# Gripping a strand edge and a greasy patch: a minibinder for biotin carboxyl carrier protein

An exposed β-strand offers backbone hydrogen bonds, but water satisfies those too. To compete, a binder must pair with the strand, cover the oily side chains nearby and accommodate the charges around them. That is the problem posed by this site on the biotin carboxyl carrier protein of acetyl-CoA carboxylase from Verrucomicrobiota.

Target sequence: MKKNGLSVFEIEKEGFRLKIQRAVPDQTTASAPPAAPSSPKAAAIAAEPTRTPREAAETKPLLKDIVSPMVGTFYRAGSPEAGPFVDVGKTVNEDSVVCIIEAMKVMNEIKAETNGVIAEVVAENGKPVQFGQVLFRVR

Starting binder, 72 residues: SFSRDKRLDRLAKYNKKNLKKNGYGYLAEFLDAVVEALKEDPDVVVKVDGEDPEAVAFFRAIVAQLKAVARN

Structure prediction before any mutation:
């Protein structure tokens, strides 16, 4: 008989307890549930890589994107009286802080995680941003 | 999945820093466990409990962010 691994993980330390468990049944078998009651939803829509092979699709060295790792509010500076961390034309490295994303009362310093020169500031100061939303482009 | 796993790692990195800033650095290993579980199965159930309600609430907020990334 084969097994799928553990269904429950628990860790406890210093009065803090974490329990992680899978929602699937035990390893005994995968029962086929009855038919879903509705039409297919958009769950599989985003999996369409579009390919258009073209003559000489060679692109010049492309801009690199710095994207938001979380939902929150975008700020270009650490405080109202400070200047922005970066602007167009500024050189950054992997550890350069480029902005703050404030989520749930937590201010998150976002690092460039790439090397280059800021080519564009895409997000707007004080505006909400989504997961994966482009914040900056780097040349 | 490749892009999603990297997004989870990136978010975990920021949240470990936030844990330390708030005096909850001891929760970093708990965060690692949640991230690894979400990489394998985004639908895992994560239950958090503890004697410090502020630490629990803070960690639950982090878990909610991680689950949102894992499902996108």
């Amino acid at each position: 008989m084969k097994k799928n691994g553990l269904s429950v993980f628990e860790i406890e330390k210093e009065g803090f307890r974490l329990k992680i468990q899978r929602a699937v049944p035990d390893q005994t078998t995968a029962s086929a549930p009855p038919a879903a009651p509705s039409s297919p939803k958009a769950a599989a829509i985003a999996a369409e890589p579009t390919r258009t092979p073209r003559e000489a699709a060679e692109t010049k060295p492309l801009l690199k994107d710095i994207v938001s790792p979380m939902v929150g509010t975008f700020y270009r500076a650490g405080s109202p009286e400070a200047g922005p961390f970066v602007d167009v034309g500024k050189t950054v490295n992997e550890d350069s802080v480029v902005c703050i994303i404030e989520a749930m009362k937590v201010m998150n310093e976002i690092k460039a995680e790439t090397n280059g020169v800021i080519a564009e500031v895409v997000a707007e100061n004080g505006k909400p941003v989504q997961f994966g939303q482009v914040l900056f482009r780097v040349r | 999945s490749f892009s999603r796993d990297k997004r989870l790692d990136r978010l975990a990195k920021y949240n470990k820093k936030n844990l330390k800033k708030n005096g909850y650095g001891y929760l970093a290993e708990f965060l690692d466990a949640v991230v690894e579980a979400l990489k394998e199965d985004p639908d895992v159930v994560v239950k958090v409990d503890g004697e410090d309600p502020e630490a629990v609430a803070f960690f639950r907020a982090i878990v909610a962010q991680l689950k949102a990334v894992a499902r996108n």

The binder has three helices and a strand, which pairs with target Arg17, Lys19 and Gln21. Helix 2 covers target Phe9, Ile11, Phe16, Leu18 and Ile20. Helix 1 lies against target Pro69 and Met70, while helix 3 reaches target Phe16, Met104, Val106 and Phe131.

Every structure and every effect on binding here is computed, and none is measured. Each trial modifies the best design so far, called the parent sequence.

## 1. Lys17Trp/Lys47Tyr

Binder Lys17, in helix 1, has no steady target contact, and Lys47 pairs through its backbone with target Lys19. Does binding rise after Lys17Trp/Lys47Tyr?

Prediction: No, it stays about flat, and the parent sequence stands.

The variant's pose is too uncertain to say what either aromatic ring touches.

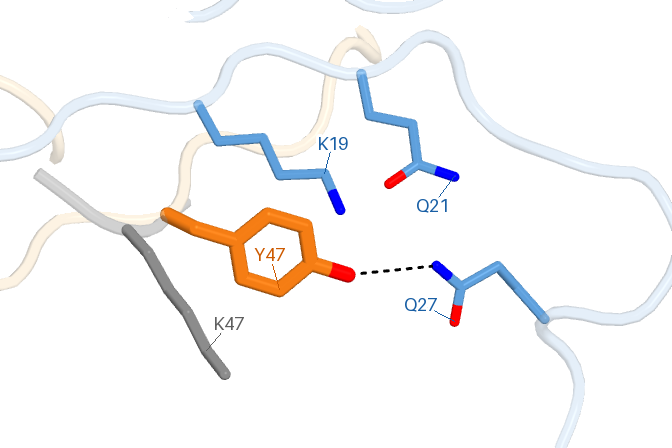
Lys47Tyr near target Lys19, Gln21 and Gln27, with the old side chain gray, the new one orange and target residues blue. Each close-up shows one of several predicted models, with close polar atoms joined by dashes; the text follows the consensus of the predictions, so the two can differ.

## 2. Tyr14Ala/Leu27Ala/Phe59Glu

Binder Tyr14 rests on target Pro69, Met70 and Ile110 and hydrogen-bonds to the backbone of target Lys111. Binder Leu27 and Phe59 both touch target Phe16. How does Tyr14Ala/Leu27Ala/Phe59Glu affect the bound state?

Prediction: It is destabilised, and the variant is dropped.

No reliable pose emerges. Removing so much hydrophobic surface and placing a charge near target Phe16 are plausible causes, but their shares cannot be separated.

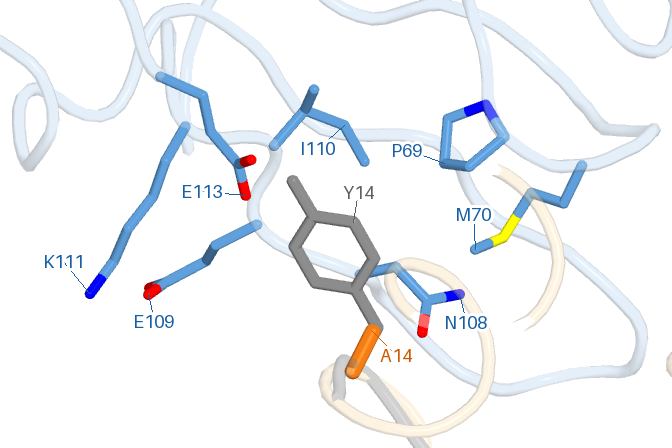
Tyr14Ala, with the variant overlaid on the earlier pose, near target Pro69, Met70, Ile110 and Lys111.

## 3. Val56Ile/Phe59Ala

Binder Val56 and Phe59, both in helix 3, press against target Phe16. Compared with the parent sequence, does Val56Ile/Phe59Ala improve binding?

Prediction: No, binding declines, so neither substitution is kept.

The new contacts cannot be placed with confidence. Isoleucine's extra carbon probably cannot make up for a missing phenyl ring.

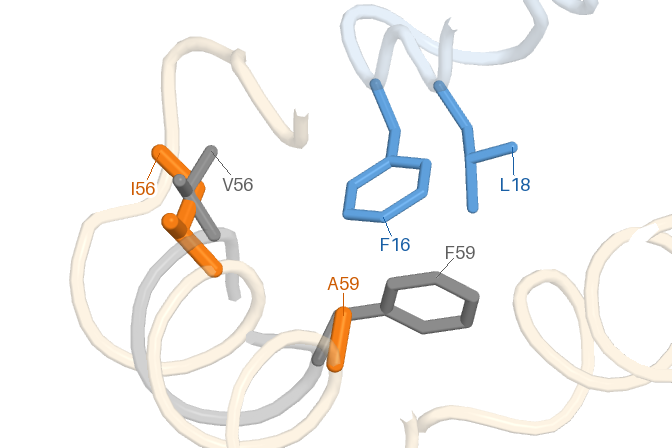
Phe59Ala and Val56Ile beside target Phe16 and Leu18.

## 4. Val44Ala/Ala61Met

Binder Val44, just before the strand, touches target Ile20 and Arg22. Ala61, in helix 3, touches target Met104. Would switching to Val44Ala/Ala61Met improve our binder?

Prediction: No, it is a lateral move, and the parent sequence stays.

Binder Ala44 retains only target Arg22, but binder Val46 picks up target Ile20, perhaps compensating. Binder Met61 meets the same partner that alanine did.

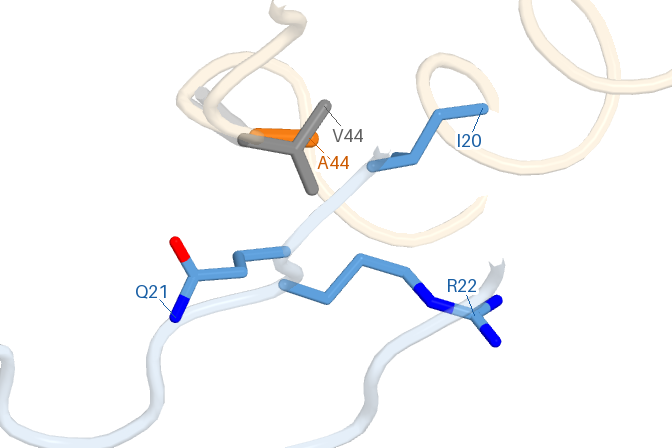
Val44Ala near target Ile20, Gln21 and Arg22, with the old binder overlaid on the new pose.

## 5. Lys13Arg/Val44Ala/Lys47Glu

Binder Lys13, in helix 1, has no steady partner. Binder Val44 touches target Ile20 and Arg22, and binder Lys47 pairs with target Lys19. Would one anticipate weaker binding from Lys13Arg/Val44Ala/Lys47Glu?

Prediction: No, better binding is anticipated. This becomes the parent sequence.

Binder Arg13 forms a salt bridge with target Glu113, Glu47 preserves the strand pairing, and Ala44 keeps target Arg22. Binder Asp41 also gains a hydrogen bond to the backbone of target Ala23. Better charge matching may contribute, though no substitution is isolated.

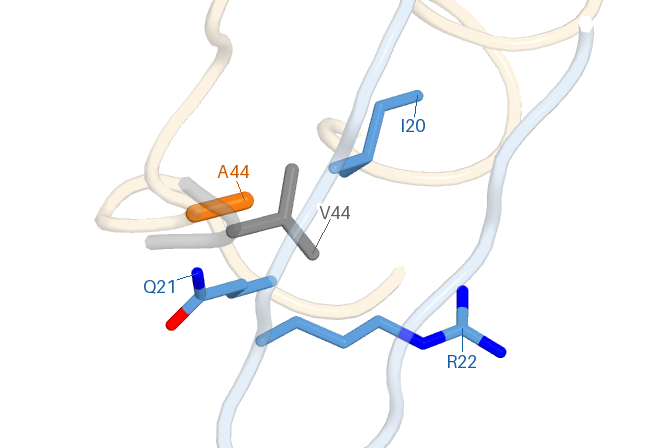
Val44Ala beside target Ile20, Gln21 and Arg22.

## 6. Asn18Asp/Val48Ser/Val69Ala

Binder Asn18 touches target Val106 and hydrogen-bonds to target Asn108. Binder Val48 meets target Phe16, and binder Val69 meets target Phe131. Would you expect Asn18Asp/Val48Ser/Val69Ala to help engage the target?

Prediction: No, it should hinder engagement, and it is set aside.

The pose is uncertain. Aspartate lacks asparagine's side-chain hydrogen-bond donor, and the other substitutions remove nonpolar surface beside aromatic rings. Any of these could matter.

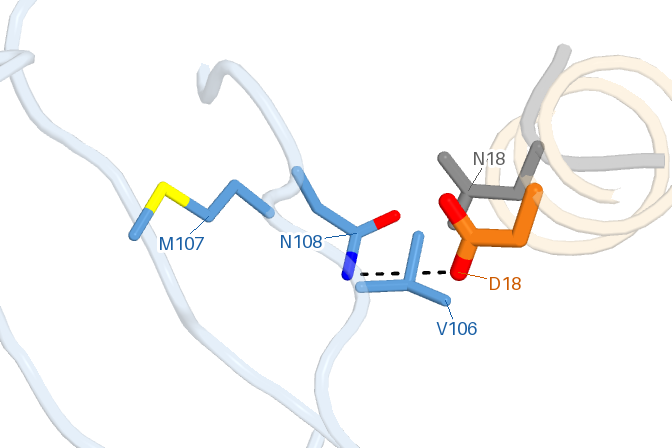
Asn18Asp near target Val106, Met107 and Asn108.

## 7. Asn18Arg/Val69Ile

Binder Asn18, in helix 1, contacts target Val106 and Asn108, while Val69, in helix 3, lies on target Phe131. Does binding rise after Asn18Arg/Val69Ile?

Prediction: No, it falls, leaving the parent sequence in place.

Again there is no dependable pose. With both charges faring poorly, binder position 18 may prefer a compact neutral amide, but position 69 also changes both times.

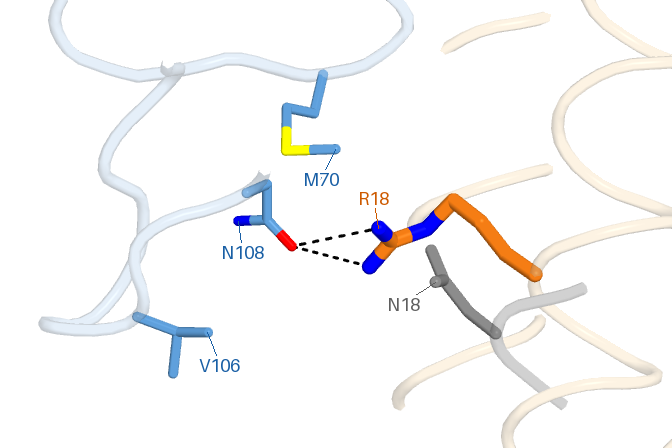
Asn18Arg near target Met70, Val106 and Asn108.

## 8. Ala33Val/Val46Met

Binder Ala33, in helix 2, touches target Phe9, and Val46, in the strand, touches target Ile20. What does Ala33Val/Val46Met do to the bound state?

Prediction: It is essentially unaltered, and the pair is not adopted.

Binder Val33 reaches target Leu18 as well as Phe9, and binder Met46 stays on target Ile20. Binder Ala44 loses target Arg22, so small gains and losses may cancel.

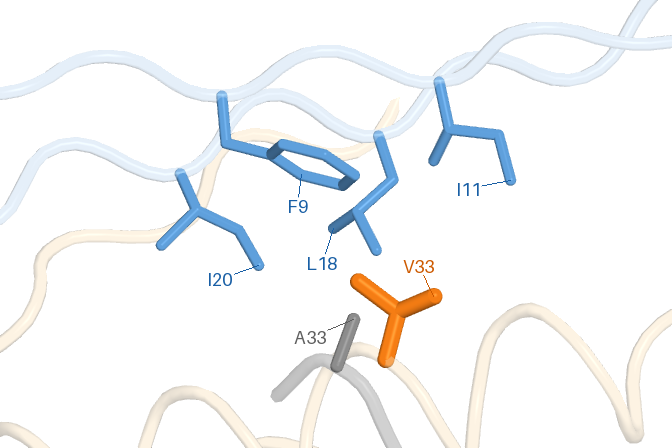
Ala33Val among target Phe9, Ile11, Leu18 and Ile20.

## 9. Glu29Asn/Glu40Asn

In helix 2, binder Glu29 forms a salt bridge with target Lys13, and binder Glu40 forms one with target Arg22. Does Glu29Asn/Glu40Asn bind better than the parent sequence?

Prediction: No, binding is on a par, and the parent sequence stands.

Binder Asn29 has no steady partner, and Asn40 only grazes target Arg22. Binder Arg13 loses its bridge to target Glu113, and binder Ala44 leaves target Arg22. These ion pairs seem individually worth little, perhaps because water competes for them.

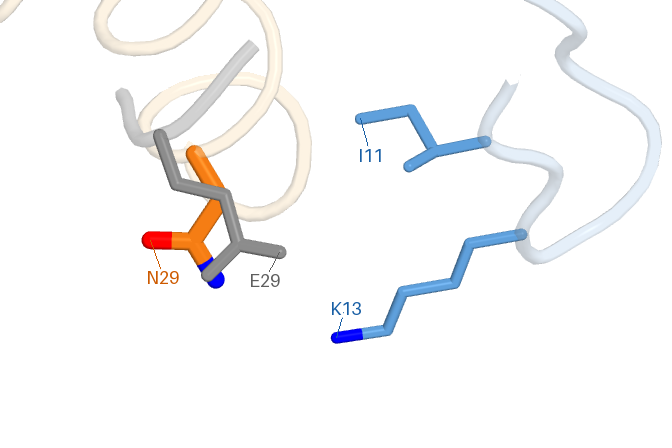
Glu29Asn near target Ile11 and Lys13.

## 10. Val48Ala/Ile62Ala

Binder Val48, in the strand, lies against target Phe16, and Ile62, in helix 3, against target Met104. Would switching to Val48Ala/Ile62Ala improve our binder?

Prediction: Yes, it is an improvement, and both substitutions carry forward.

Binder Ala48 still touches target Phe16, while Ala62 just brushes target Met104. Binder Phe59 now also reaches target Leu18. Trimming may let the surfaces settle together, with alanine keeping position 48 nonpolar where the earlier serine did not.

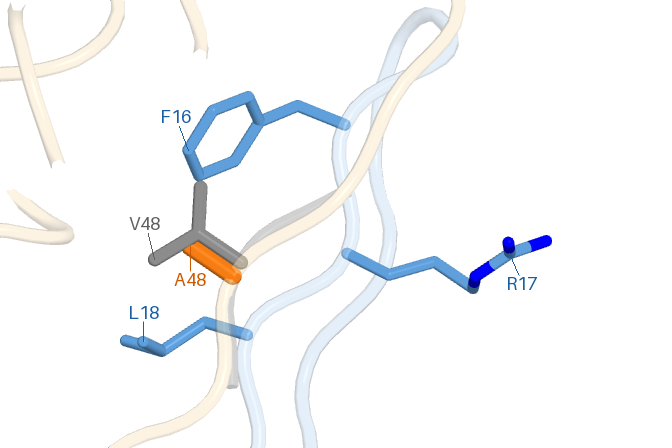
Val48Ala beside target Phe16, Arg17 and Leu18.

## 11. Val46Leu/Phe59Thr

Binder Val46 contacts target Ile20, and binder Phe59 spans target Phe16 and Leu18. Would one anticipate weaker binding from Val46Leu/Phe59Thr?

Prediction: Yes, weaker binding is anticipated, so the variant is dropped.

Binder Leu46 keeps target Ile20, but Thr59 reaches only target Phe16. Elsewhere the binder gains contacts with target Arg22 and Met104 but loses Phe9 and hydrogen bonds to the Val67 and Val71 backbones. The missing ring is the likelier cause, since variants with glutamate or alanine at position 59 also decline.

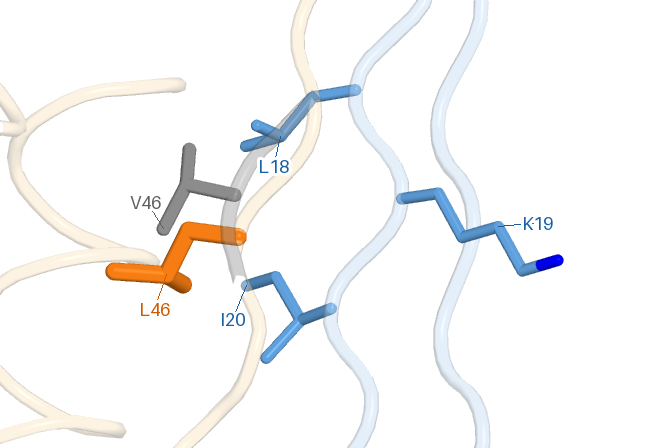
Val46Leu near target Leu18, Lys19 and Ile20.

## 12. Asn15Leu/Ala68Ile

Binder Asn15, in helix 1, only skims target Met104. Ala68, in helix 3, touches target Phe131. Would you expect Asn15Leu/Ala68Ile to help engage the target?

Prediction: Yes, it should help greatly. This is the new parent sequence.

Binder Leu15 settles onto target Met104, Ile68 onto target Val71, and binder Arg7 now lies against target Phe131. Both new side chains probably shield more oily surface from water, though the credit cannot be divided.

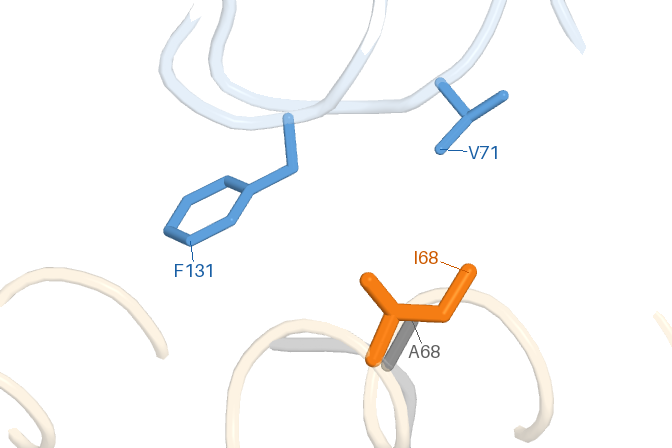
Ala68Ile beside target Val71 and Phe131.

## 13. Glu40Ser/Glu47Lys

Binder Glu40 now makes only marginal contact with target Arg22. Binder Glu47 pairs with target Lys19 and hydrogen-bonds to target Gln21. Does binding rise after Glu40Ser/Glu47Lys?

Prediction: No, it stays about level, and the parent sequence is retained.

Binder Ser40 hydrogen-bonds to target Arg22, while Lys47 loses target Gln21 but keeps the backbone pairing. That pairing seems to matter more than the charge at position 47.

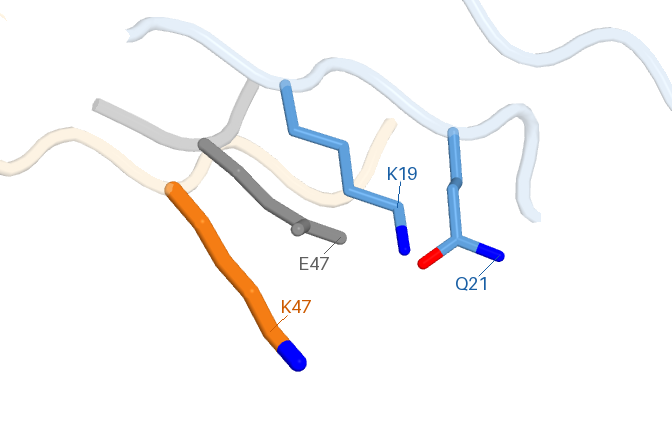
Glu47Lys beside target Lys19 and Gln21.

## 14. Arg10Tyr/Ala33Arg

Binder Arg10, in helix 1, touches target Pro69, hydrogen-bonds to the backbone of target Val67 and forms a salt bridge with target Glu113. Binder Ala33 touches target Phe9. How does Arg10Tyr/Ala33Arg affect the bound state?

Prediction: It is strongly destabilised, and the pair is discarded.

Binder Tyr10 manages only a glancing contact with target Glu113, and binder Asn72 loses target Phe131. Binder Arg33 still meets target Phe9, but brings charge to a hydrophobic face. Either substitution could be costly.

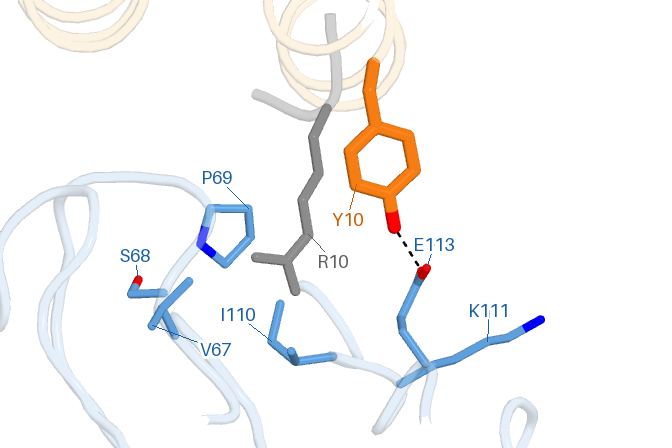
Arg10Tyr near target Val67, Pro69 and Glu113.

## 15. Ala33Pro/Val46Arg/Asn72Glu

Binder Ala33, Val46 and the terminal Asn72 touch target Phe9, Ile20 and Phe131, respectively. Does Ala33Pro/Val46Arg/Asn72Glu improve on the parent sequence?

Prediction: No, binding declines sharply, and nothing carries forward.

Binder Pro33 shifts to target Ile11, Arg46 trades target Ile20 for Lys19 and Gln21, and Glu72 stays on target Phe131. Binder Ala44 replaces Val45 in pairing with target Gln21, and binder Ala48 loses target Phe16. The strand appears to slip out of register, and proline may also distort helix 2.

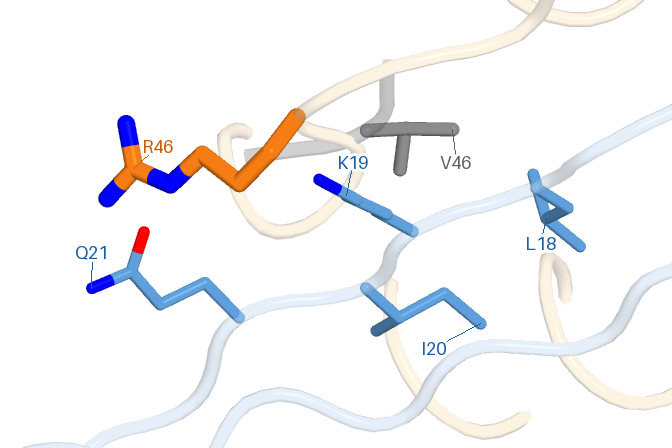
Val46Arg near target Leu18, Lys19, Ile20 and Gln21.

## 16. Ala33Leu/Asp49Pro/Glu51Lys

Binder Ala33 touches target Phe9. Binder Asp49 makes backbone hydrogen bonding and a salt bridge with target Arg17, and the loop residue Glu51 pairs with target Gly15. Would switching to Ala33Leu/Asp49Pro/Glu51Lys improve our binder?

Prediction: No, it is a large setback, and the parent sequence stays.

Binder Leu33 spreads across target Phe9, Ile11 and Leu18. Binder Pro49 keeps a backbone bond to target Arg17 but no salt bridge, Lys51 hardly reaches target Gly15, and binder Val56 leaves target Phe16. Disruption at the strand's end may outweigh the added packing, or leucine may itself crowd the interface.

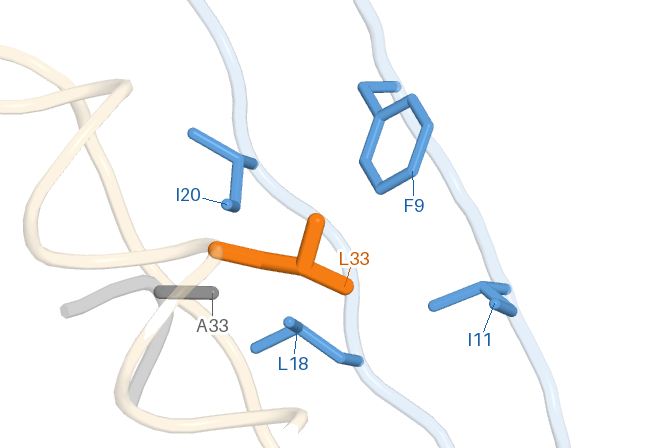
Ala33Leu among target Phe9, Ile11, Leu18 and Ile20.

## 17. Arg7Tyr/Leu11Ser

In helix 1, binder Arg7 lies against target Phe131 and binder Leu11 against target Met70. Would one anticipate weaker binding from Arg7Tyr/Leu11Ser?

Prediction: Yes, much weaker binding is anticipated, and the variant is dropped.

Binder Tyr7 finds no steady partner, and Ser11 gives up target Met70, only brushing Pro69 and Phe131. Binder Asp49 also loses its salt bridge to target Arg17. Uncovering these hydrophobic side chains probably explains much of the loss.

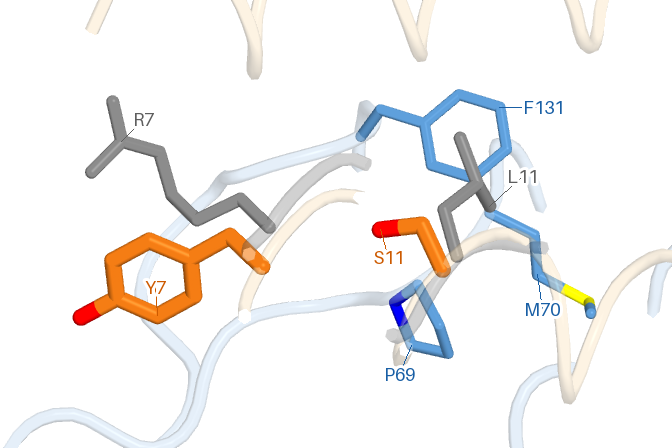
Leu11Ser and Arg7Tyr near target Pro69, Met70 and Phe131.

## What this target wants

The best design comes from trial 12 and carries Lys13Arg/Asn15Leu/Val44Ala/Lys47Glu/Val48Ala/Ile62Ala/Ala68Ile. It is predicted to bind far better than the start, with a confidently modelled interface.

Final binder: SFSRDKRLDRLARYLKKNLKKNGYGYLAEFLDAVVEALKEDPDAVVEADGEDPEAVAFFRAAVAQLKIVARN

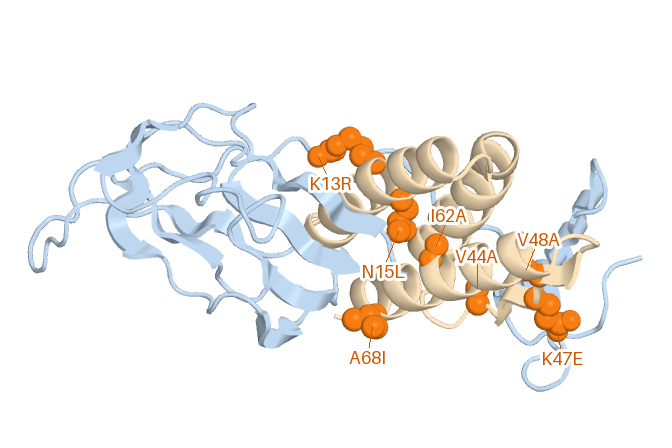
The final complex, with the target pale blue, the binder pale orange and side chains that differ from the start as orange spheres.

Since substitutions always come in groups, single-position advice is inference. The predictions favor hydrophobic cover on two patches. On one, binder Leu11, Leu15 and Ile68 meet target Met70, Met104 and Val71, with Tyr14 alongside. On the other, binder Phe59 and the unvaried Phe30 cover target Phe16 and Leu18. Small alanines suit binder positions 48 and 62, and enlarging Ala33 brings no predicted gain.

They also favor an intact strand from binder Val45 to Asp49, with a nonpolar residue at position 46. Binder Arg10 and Asn18 are worth keeping for their hydrogen bonds, and Arg7 for its contact with target Phe131, whereas the charges at binder positions 29, 40 and 47 look negotiable. Avoid shrinking Phe59 or Leu11, putting charges against the oily patches, and introducing proline into helix 2 or the pairing strand.